Mutating an antibody Fv against a DsrE/DsrF-like protein

The surface this antibody covers, on a DsrE/DsrF-like family protein from Bacteroidota, combines helices rich in glutamate and lysine, neighboring strands, and a loop that leads into one of those strands.

Target sequence: MKTILSTLILSFVLMSANAQKSASSMATKNENPAAYNYVVMTKKVDQLYPILLAAAHLAKEDKKQFGQFEVIICGKDIGEMTDEQKMEKHLKEAEMLGVNILACGFSLKKFDVNPEKIPGNVKIVENGILHNMELQKKGYLSLEL

Starting Fv: VH: QVQLQESGPGLVKPSETLSLTCTVSGFDVSNNHLHWVRQAPGKGLEWLGVIRYDETTTYNTPFTSRLTISVDTSKNQFSLKLSSVTAADTAVYYCARRYLSTLQHWGQGTLVTVSS VL: EIVLTQSPDFQSVTPKEKVTITCRASQSVDTDLHWYQQKPDQSPKLLIKHASTLLSGIPSRFSGSGSGTDFTLTINSLEAEDAATYYCQQNQNSLWTFGQGTKLEIK

This is the structural model for those sequences.
Amino acid sequence: MKTILSTLILSFVLMSANAQKSASSMATKNENPAAYNYVVMTKKVDQLYPILLAAAHLAKEDKKQFGQFEVIICGKDIGEMTDEQKMEKHLKEAEMLGVNILACGFSLKKFDVNPEKIPGNVKIVENGILHNMELQKKGYLSLEL
Amino acid sequence: QVQLQESGPGLVKPSETLSLTCTVSGFDVSNNHLHWVRQAPGKGLEWLGVIRYDETTTYNTPFTSRLTISVDTSKNQFSLKLSSVTAADTAVYYCARRYLSTLQHWGQGTLVTVSS
Amino acid sequence: EIVLTQSPDFQSVTPKEKVTITCRASQSVDTDLHWYQQKPDQSPKLLIKHASTLLSGIPSRFSGSGSGTDFTLTINSLEAEDAATYYCQQNQNSLWTFGQGTKLEIK
Repeated sequence: MKTILSTLILSFVLMSANAQKSASSMATKNENPAAYNYVVMTKKVDQLYPILLAAAHLAKEDKKQFGQFEVIICGKDIGEMTDEQKMEKHLKEAEMLGVNILACGFSLKKFDVNPEKIPGNVKIVENGILHNMELQKKGYLSLEL
Repeated sequence: QVQLQESGPGLVKPSETLSLTCTVSGFDVSNNHLHWVRQAPGKGLEWLGVIRYDETTTYNTPFTSRLTISVDTSKNQFSLKLSSVTAADTAVYYCARRYLSTLQHWGQGTLVTVSS
Repeated sequence: EIVLTQSPDFQSVTPKEKVTITCRASQSVDTDLHWYQQKPDQSPKLLIKHASTLLSGIPSRFSGSGSGTDFTLTINSLEAEDAATYYCQQNQNSLWTFGQGTKLEIK
């Protein structure tokens, strides 16, 4: 077990170093200076509170390197996004921080949520899972809660 | 701080195209629904149309053949073009942002006069 | 098209009095009816959304009621600063409309 684990760790480190080298080559001097871009995916609207706390902390730490921060909401409770009283505080804080809040279109359809009732400052993406994966291909630091 | 500011010519000749730009700050045009509303002198508010975050548009019925609303994401601006203007198009033109479900952020308005 | 008809078009009022403005929709807008205030040479300002929800910072003397086709804006004790034109606006569907406006002046 230790020998197999040591071999796998070395193999992952080498593979990660090669992948990191390739990603670094794609993101270095031929593009803008590296920014930290984030995506958080959640099935719970109430988790916007701790997510935005984390975004506020990262914005302060990263300073000029604080890039894009996106939050994708999917799942059965997505209809809570139509409650403007619940959403207003989150949307005001997200705007202050430059955080983009997104709703998953598949979830809206699956759970019979009228997309016209989603706040006008929330973008709807057709497939939240695909959107998260495409952002990861662009080097976003991803977390799913 | 959210701000919207209309700009463009204050005088337009009949039959020509009225062209206005709204420059915004505090939010991205690409993530918002953006509206134009006008008000003829001494008259009420008239909704012209909306451009959405996906660049789809809806125009008020009288304007469907003459109105174009568009965005320029690189400049964080959106614009209005109204073709074939007449004196009836003389108005104060406002840009506005839908926040939640209503127009909560407005530009100061710009007067456009259509005159020979 | 949903037509909004306000009443009255104009009203001259004494401070401290109760003022009632009505808005009638040509078909049901449920509660998708909003009230704006516009002072001379200023942009419109949202007062009430969804028929009855007061925006933050709007004085409690303003209230709204109604659903469907009949809506009311009430100013319970008029202040001099409330002299303005008031508009109802609906967005039940993608084609938004405004009422023609109600102008309030101070006697």

All structures and outcomes here are computed rather than measured, and real binding may differ. HC and LC mark the antibody's heavy and light chains, each numbered sequentially rather than by an antibody scheme. Residues without a chain label belong to the target. Each variant is made from, and compared with, the best design so far, called the parent.

The modeled complex suggests that HC N31->Y, in CDR-H1, tightens binding relative to the starting Fv. The asparagine hydrogen-bonds to N100. The tyrosine instead bonds to E70 and lies against N100, L102 and K123, so its ring probably helps by covering more of the strands. This variant becomes the parent.

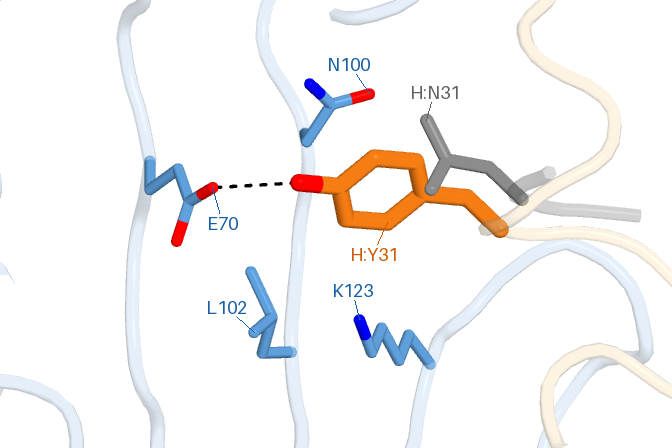
HC N31->Y, with the old side chain in gray, the new one in orange, and target residues E70, N100, L102 and K123 in blue. Only one of the repeated predictions is pictured each time, with dashes for its possible hydrogen bonds; the text goes by what most predictions agree on, which may be fewer bonds.

The predicted effect of HC Y53->N, in CDR-H2, is improved target engagement. The tyrosine rests on K123 and I124. Asparagine stays against K123 and hydrogen-bonds to the backbone of G120 and V122, while the HC S30 backbone gains a bond to K123. A short amide, able to donate and accept hydrogen bonds, seems well matched to this exposed main chain. The mutation is carried forward.

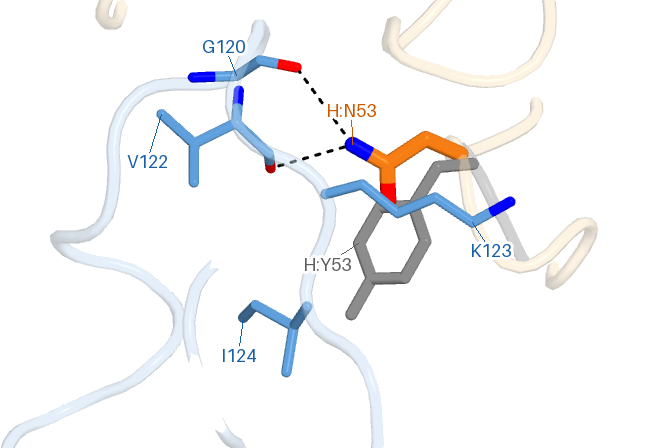
HC Y53->N beside target residues G120, V122, K123 and I124.

HC Y31->N, a return to the starting residue, seems to hurt binding in the model. The contacts with E70, L102 and K123 go, leaving a hydrogen bond to N100. HC S30 also loses its bond to K123, and HC N53 its bond to G120, which suggests that the ring helps seat its neighbors. The parent keeps tyrosine.

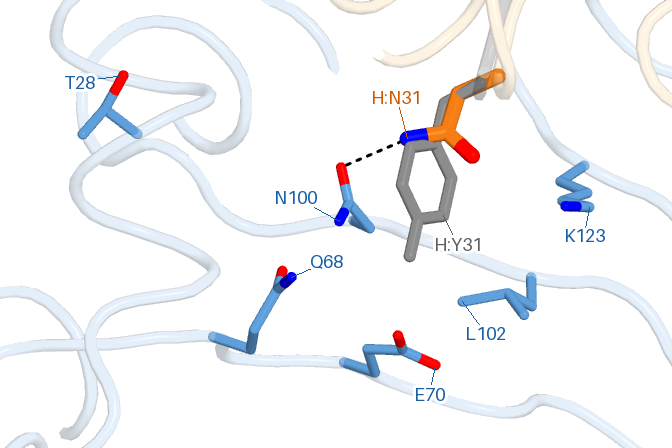
HC Y31->N among target residues including E70, N100, L102 and K123.

The HC R98->T variant, in CDR-H3, brings no clear predicted gain or loss. Arginine hydrogen-bonds to the backbone of E116 and I118 and leans on G120, whereas threonine only grazes G120 and N121. The contacts do not explain why losing those bonds costs so little. The parent is unchanged.

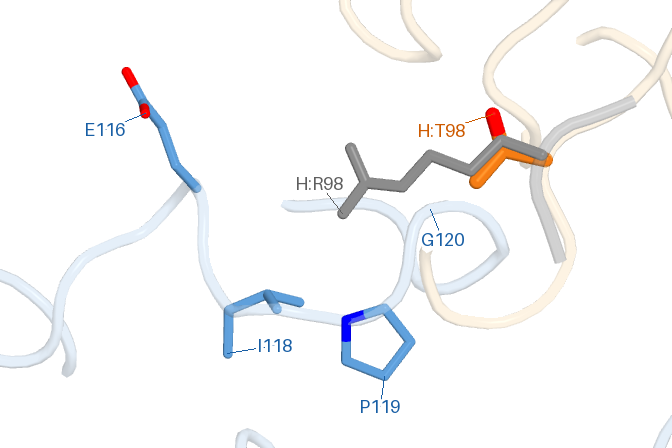
HC R98->T with target residues E116, I118, P119 and G120.

For HC H33->D, in CDR-H1, the computed result is tighter binding. Both residues sit against G120, but with aspartate a backbone-to-backbone hydrogen bond forms there too. HC N53 gains bonds to K123 and the I124 backbone, and HC Y31 settles against E70. No salt bridge appears, so the smaller side chain may simply allow a closer fit. This variant is the new parent.

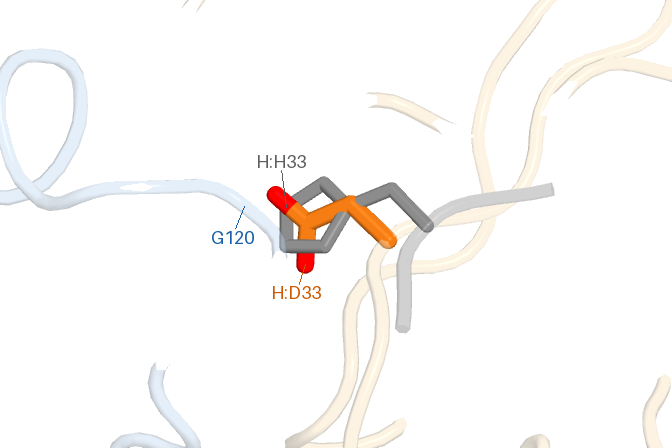
HC H33->D next to target residue G120.

Modeling suggests that HC R97->N, in CDR-H3, greatly loosens binding. Arginine forms a salt bridge with E95 on a target helix, while the shorter, neutral asparagine finds no lasting contact. That charge pair appears to be an anchor, and the arginine stays.

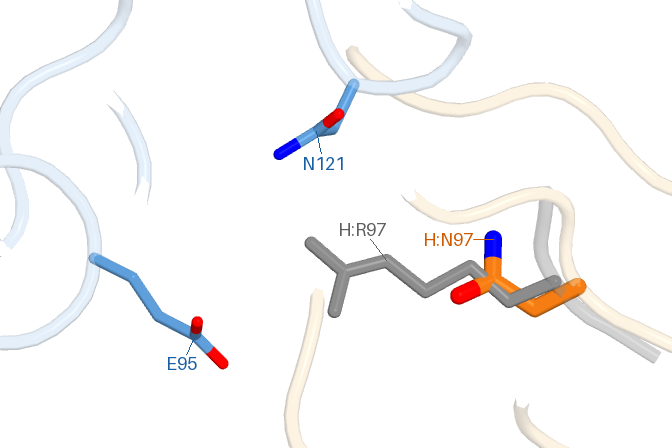
HC R97->N with target residues E95 and N121.

With HC G26->H, in CDR-H1, predicted engagement is comparable to the parent's. Glycine only brushes E95, and histidine makes no consistent contact. The position probably lies too near the rim to contribute, and the mutation is not kept.

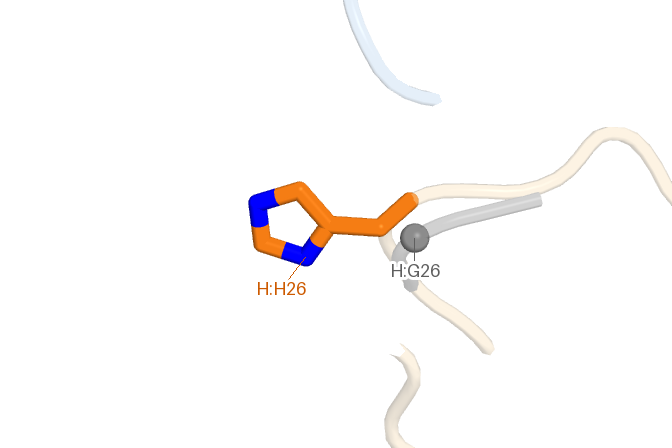
HC G26->H, with no target residue near enough to be drawn.

HC D33->L appears to weaken modeled binding. Leucine preserves both the contact and the backbone bond with G120, but HC N53 loses its bonds to G120, K123 and I124. Like histidine, leucine is bulkier than aspartate and may disturb how the neighboring loop meets the target. Aspartate is retained.

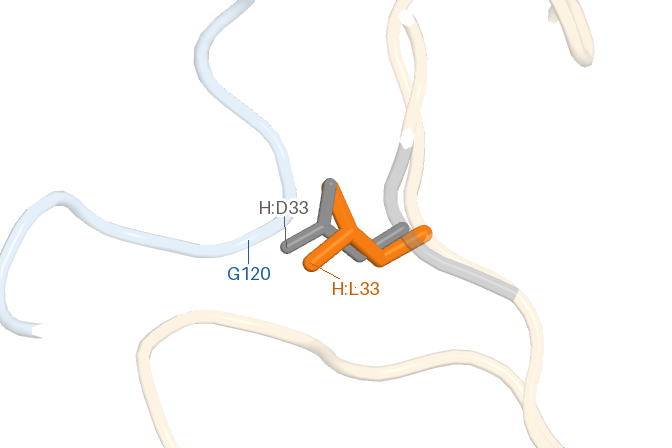
HC D33->L next to target residue G120.

The HC N53->R variant is predicted to bind far worse and is dropped. Arginine bonds to the backbone of P119 and V122 and rests on G120, giving up the asparagine's bonds to G120, K123 and I124. HC Y31 shifts its packing from E70 to L102, HC S30 loses its bond to K123, and HC D33 no longer nestles against G120. The long side chain seems to unsettle the whole patch.

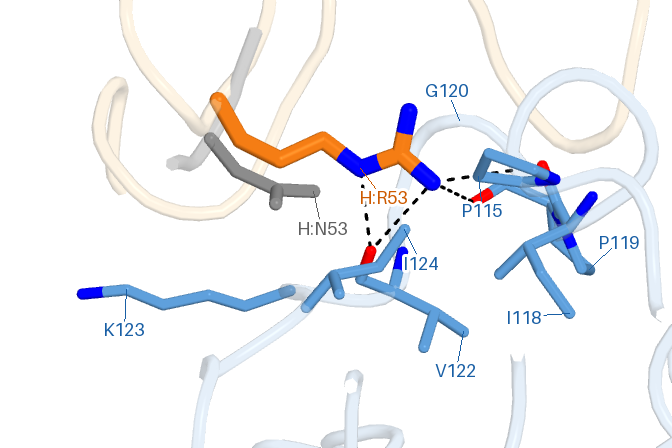
HC N53->R among target residues including P119, G120, V122, K123 and I124.

For HC Y31->K, the computation gives much weaker binding. Lysine touches and hydrogen-bonds to N100 but loses the tyrosine's hold on E70 and K123. Although E70 carries the opposite charge, no salt bridge forms. As with asparagine, the missing ring is the likely cost, and the parent stands.

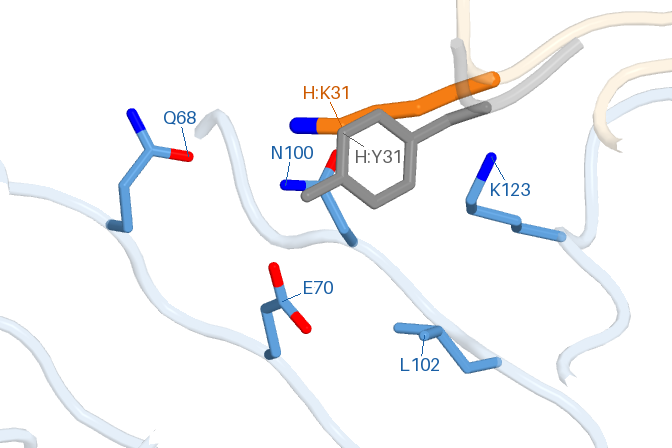
HC Y31->K with target residues Q68, E70, N100, L102 and K123.

The modeled complex indicates that HC N53->Y, which restores the starting residue, sharply loosens binding. The ring lies on K123 and I124 without any of the asparagine's hydrogen bonds, and the bond from HC S30 to K123 disappears. Packing alone apparently cannot replace that polar network. The variant is set aside.

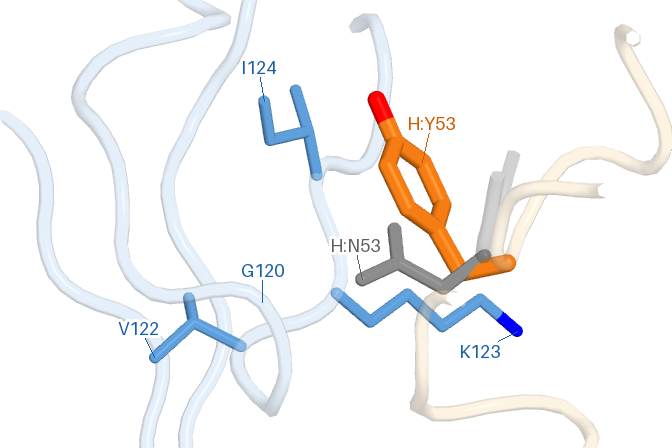
HC N53->Y beside target residues G120, V122, K123 and I124.

The expected effect of HC L100->Y, in CDR-H3, is reduced engagement. Leucine sits among E84, M87, E88 and P119, between helix and loop. Tyrosine keeps E84, E88 and the main-chain bonds to G120 and N121, but trades M87 and P119 for L91, while LC K49 gains packing against E84. The large, flat ring may fit this niche less well, and leucine remains.

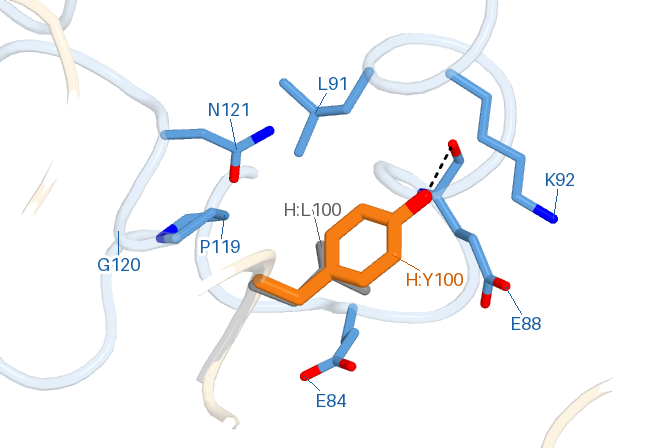
HC L100->Y among target residues including E84, E88, L91 and P119.

HC L100->I seems to matter little for predicted binding. Isoleucine also exchanges M87 for L91 and preserves the main-chain bonds, but unlike tyrosine it still touches P119. This points to aliphatic shape or the P119 contact as more important than M87. The parent is kept.

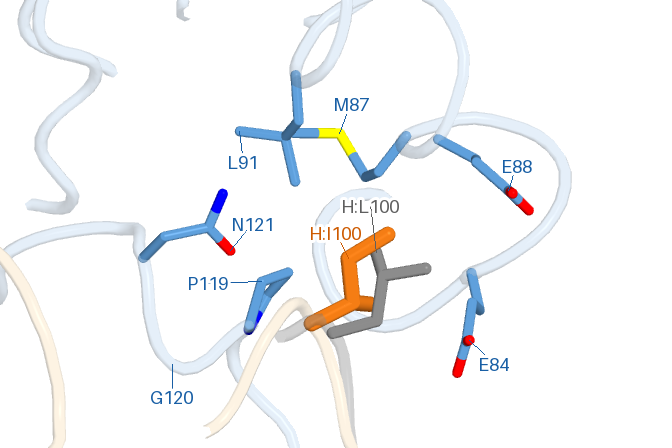
HC L100->I among target residues including E84, M87, E88, L91 and P119.

The HC N53->E variant is one to discard, with far weaker predicted binding. Glutamate keeps the packing against K123 and the bond to the I124 backbone, but the bonds to G120, V122 and K123 vanish, as does the one from HC S30 to K123. A carboxylate cannot donate hydrogen bonds to backbone carbonyls, and its extra length probably adds to the mismatch.

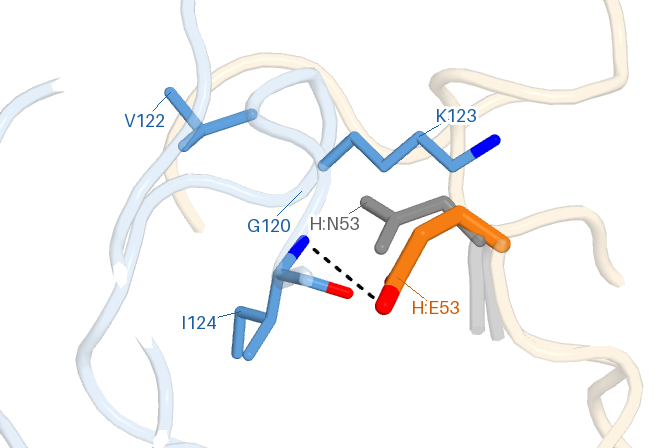
HC N53->E beside target residues G120, V122, K123 and I124.

The best design overall carries HC N31->Y, HC H33->D and HC Y53->N. It is predicted to bind far better than the starting Fv, with a confidently modeled interface.

Final Fv: VH: QVQLQESGPGLVKPSETLSLTCTVSGFDVSYNDLHWVRQAPGKGLEWLGVIRNDETTTYNTPFTSRLTISVDTSKNQFSLKLSSVTAADTAVYYCARRYLSTLQHWGQGTLVTVSS VL: EIVLTQSPDFQSVTPKEKVTITCRASQSVDTDLHWYQQKPDQSPKLLIKHASTLLSGIPSRFSGSGSGTDFTLTINSLEAEDAATYYCQQNQNSLWTFGQGTKLEIK

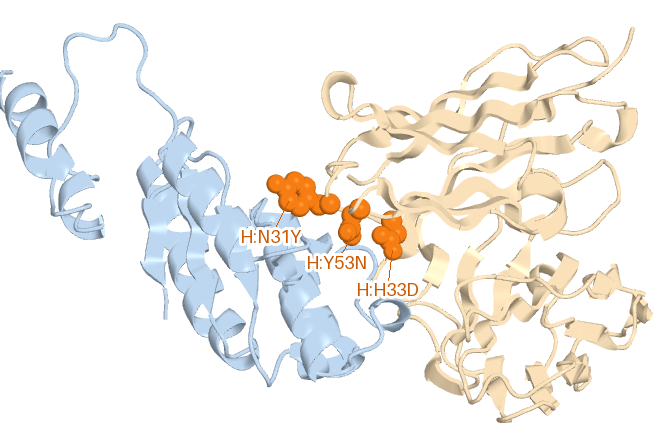
The whole final complex, with the target in pale blue, the antibody in pale orange, and side chains that differ from the start as orange spheres.

The predictions favor a binder that fits closely along the target's backbone from G120 to I124. That calls for a short amide at HC 53, avoiding tyrosine, arginine and glutamate, and a small polar residue such as aspartate at HC 33, rather than histidine or leucine. Beside them, tyrosine at HC 31 spans E70, N100 and K123, which neither asparagine nor lysine manages.

On the helical side, the predictions favor arginine at HC 97 to pair with E95, and leucine or isoleucine, rather than tyrosine, at HC 100. HC 26 and HC 98 tolerate the substitutions tried. Modeled salt bridges from HC R52 to E116, LC D32 to K117, and LC K49 to E84 and E88 surround this core, though no variant tests their worth.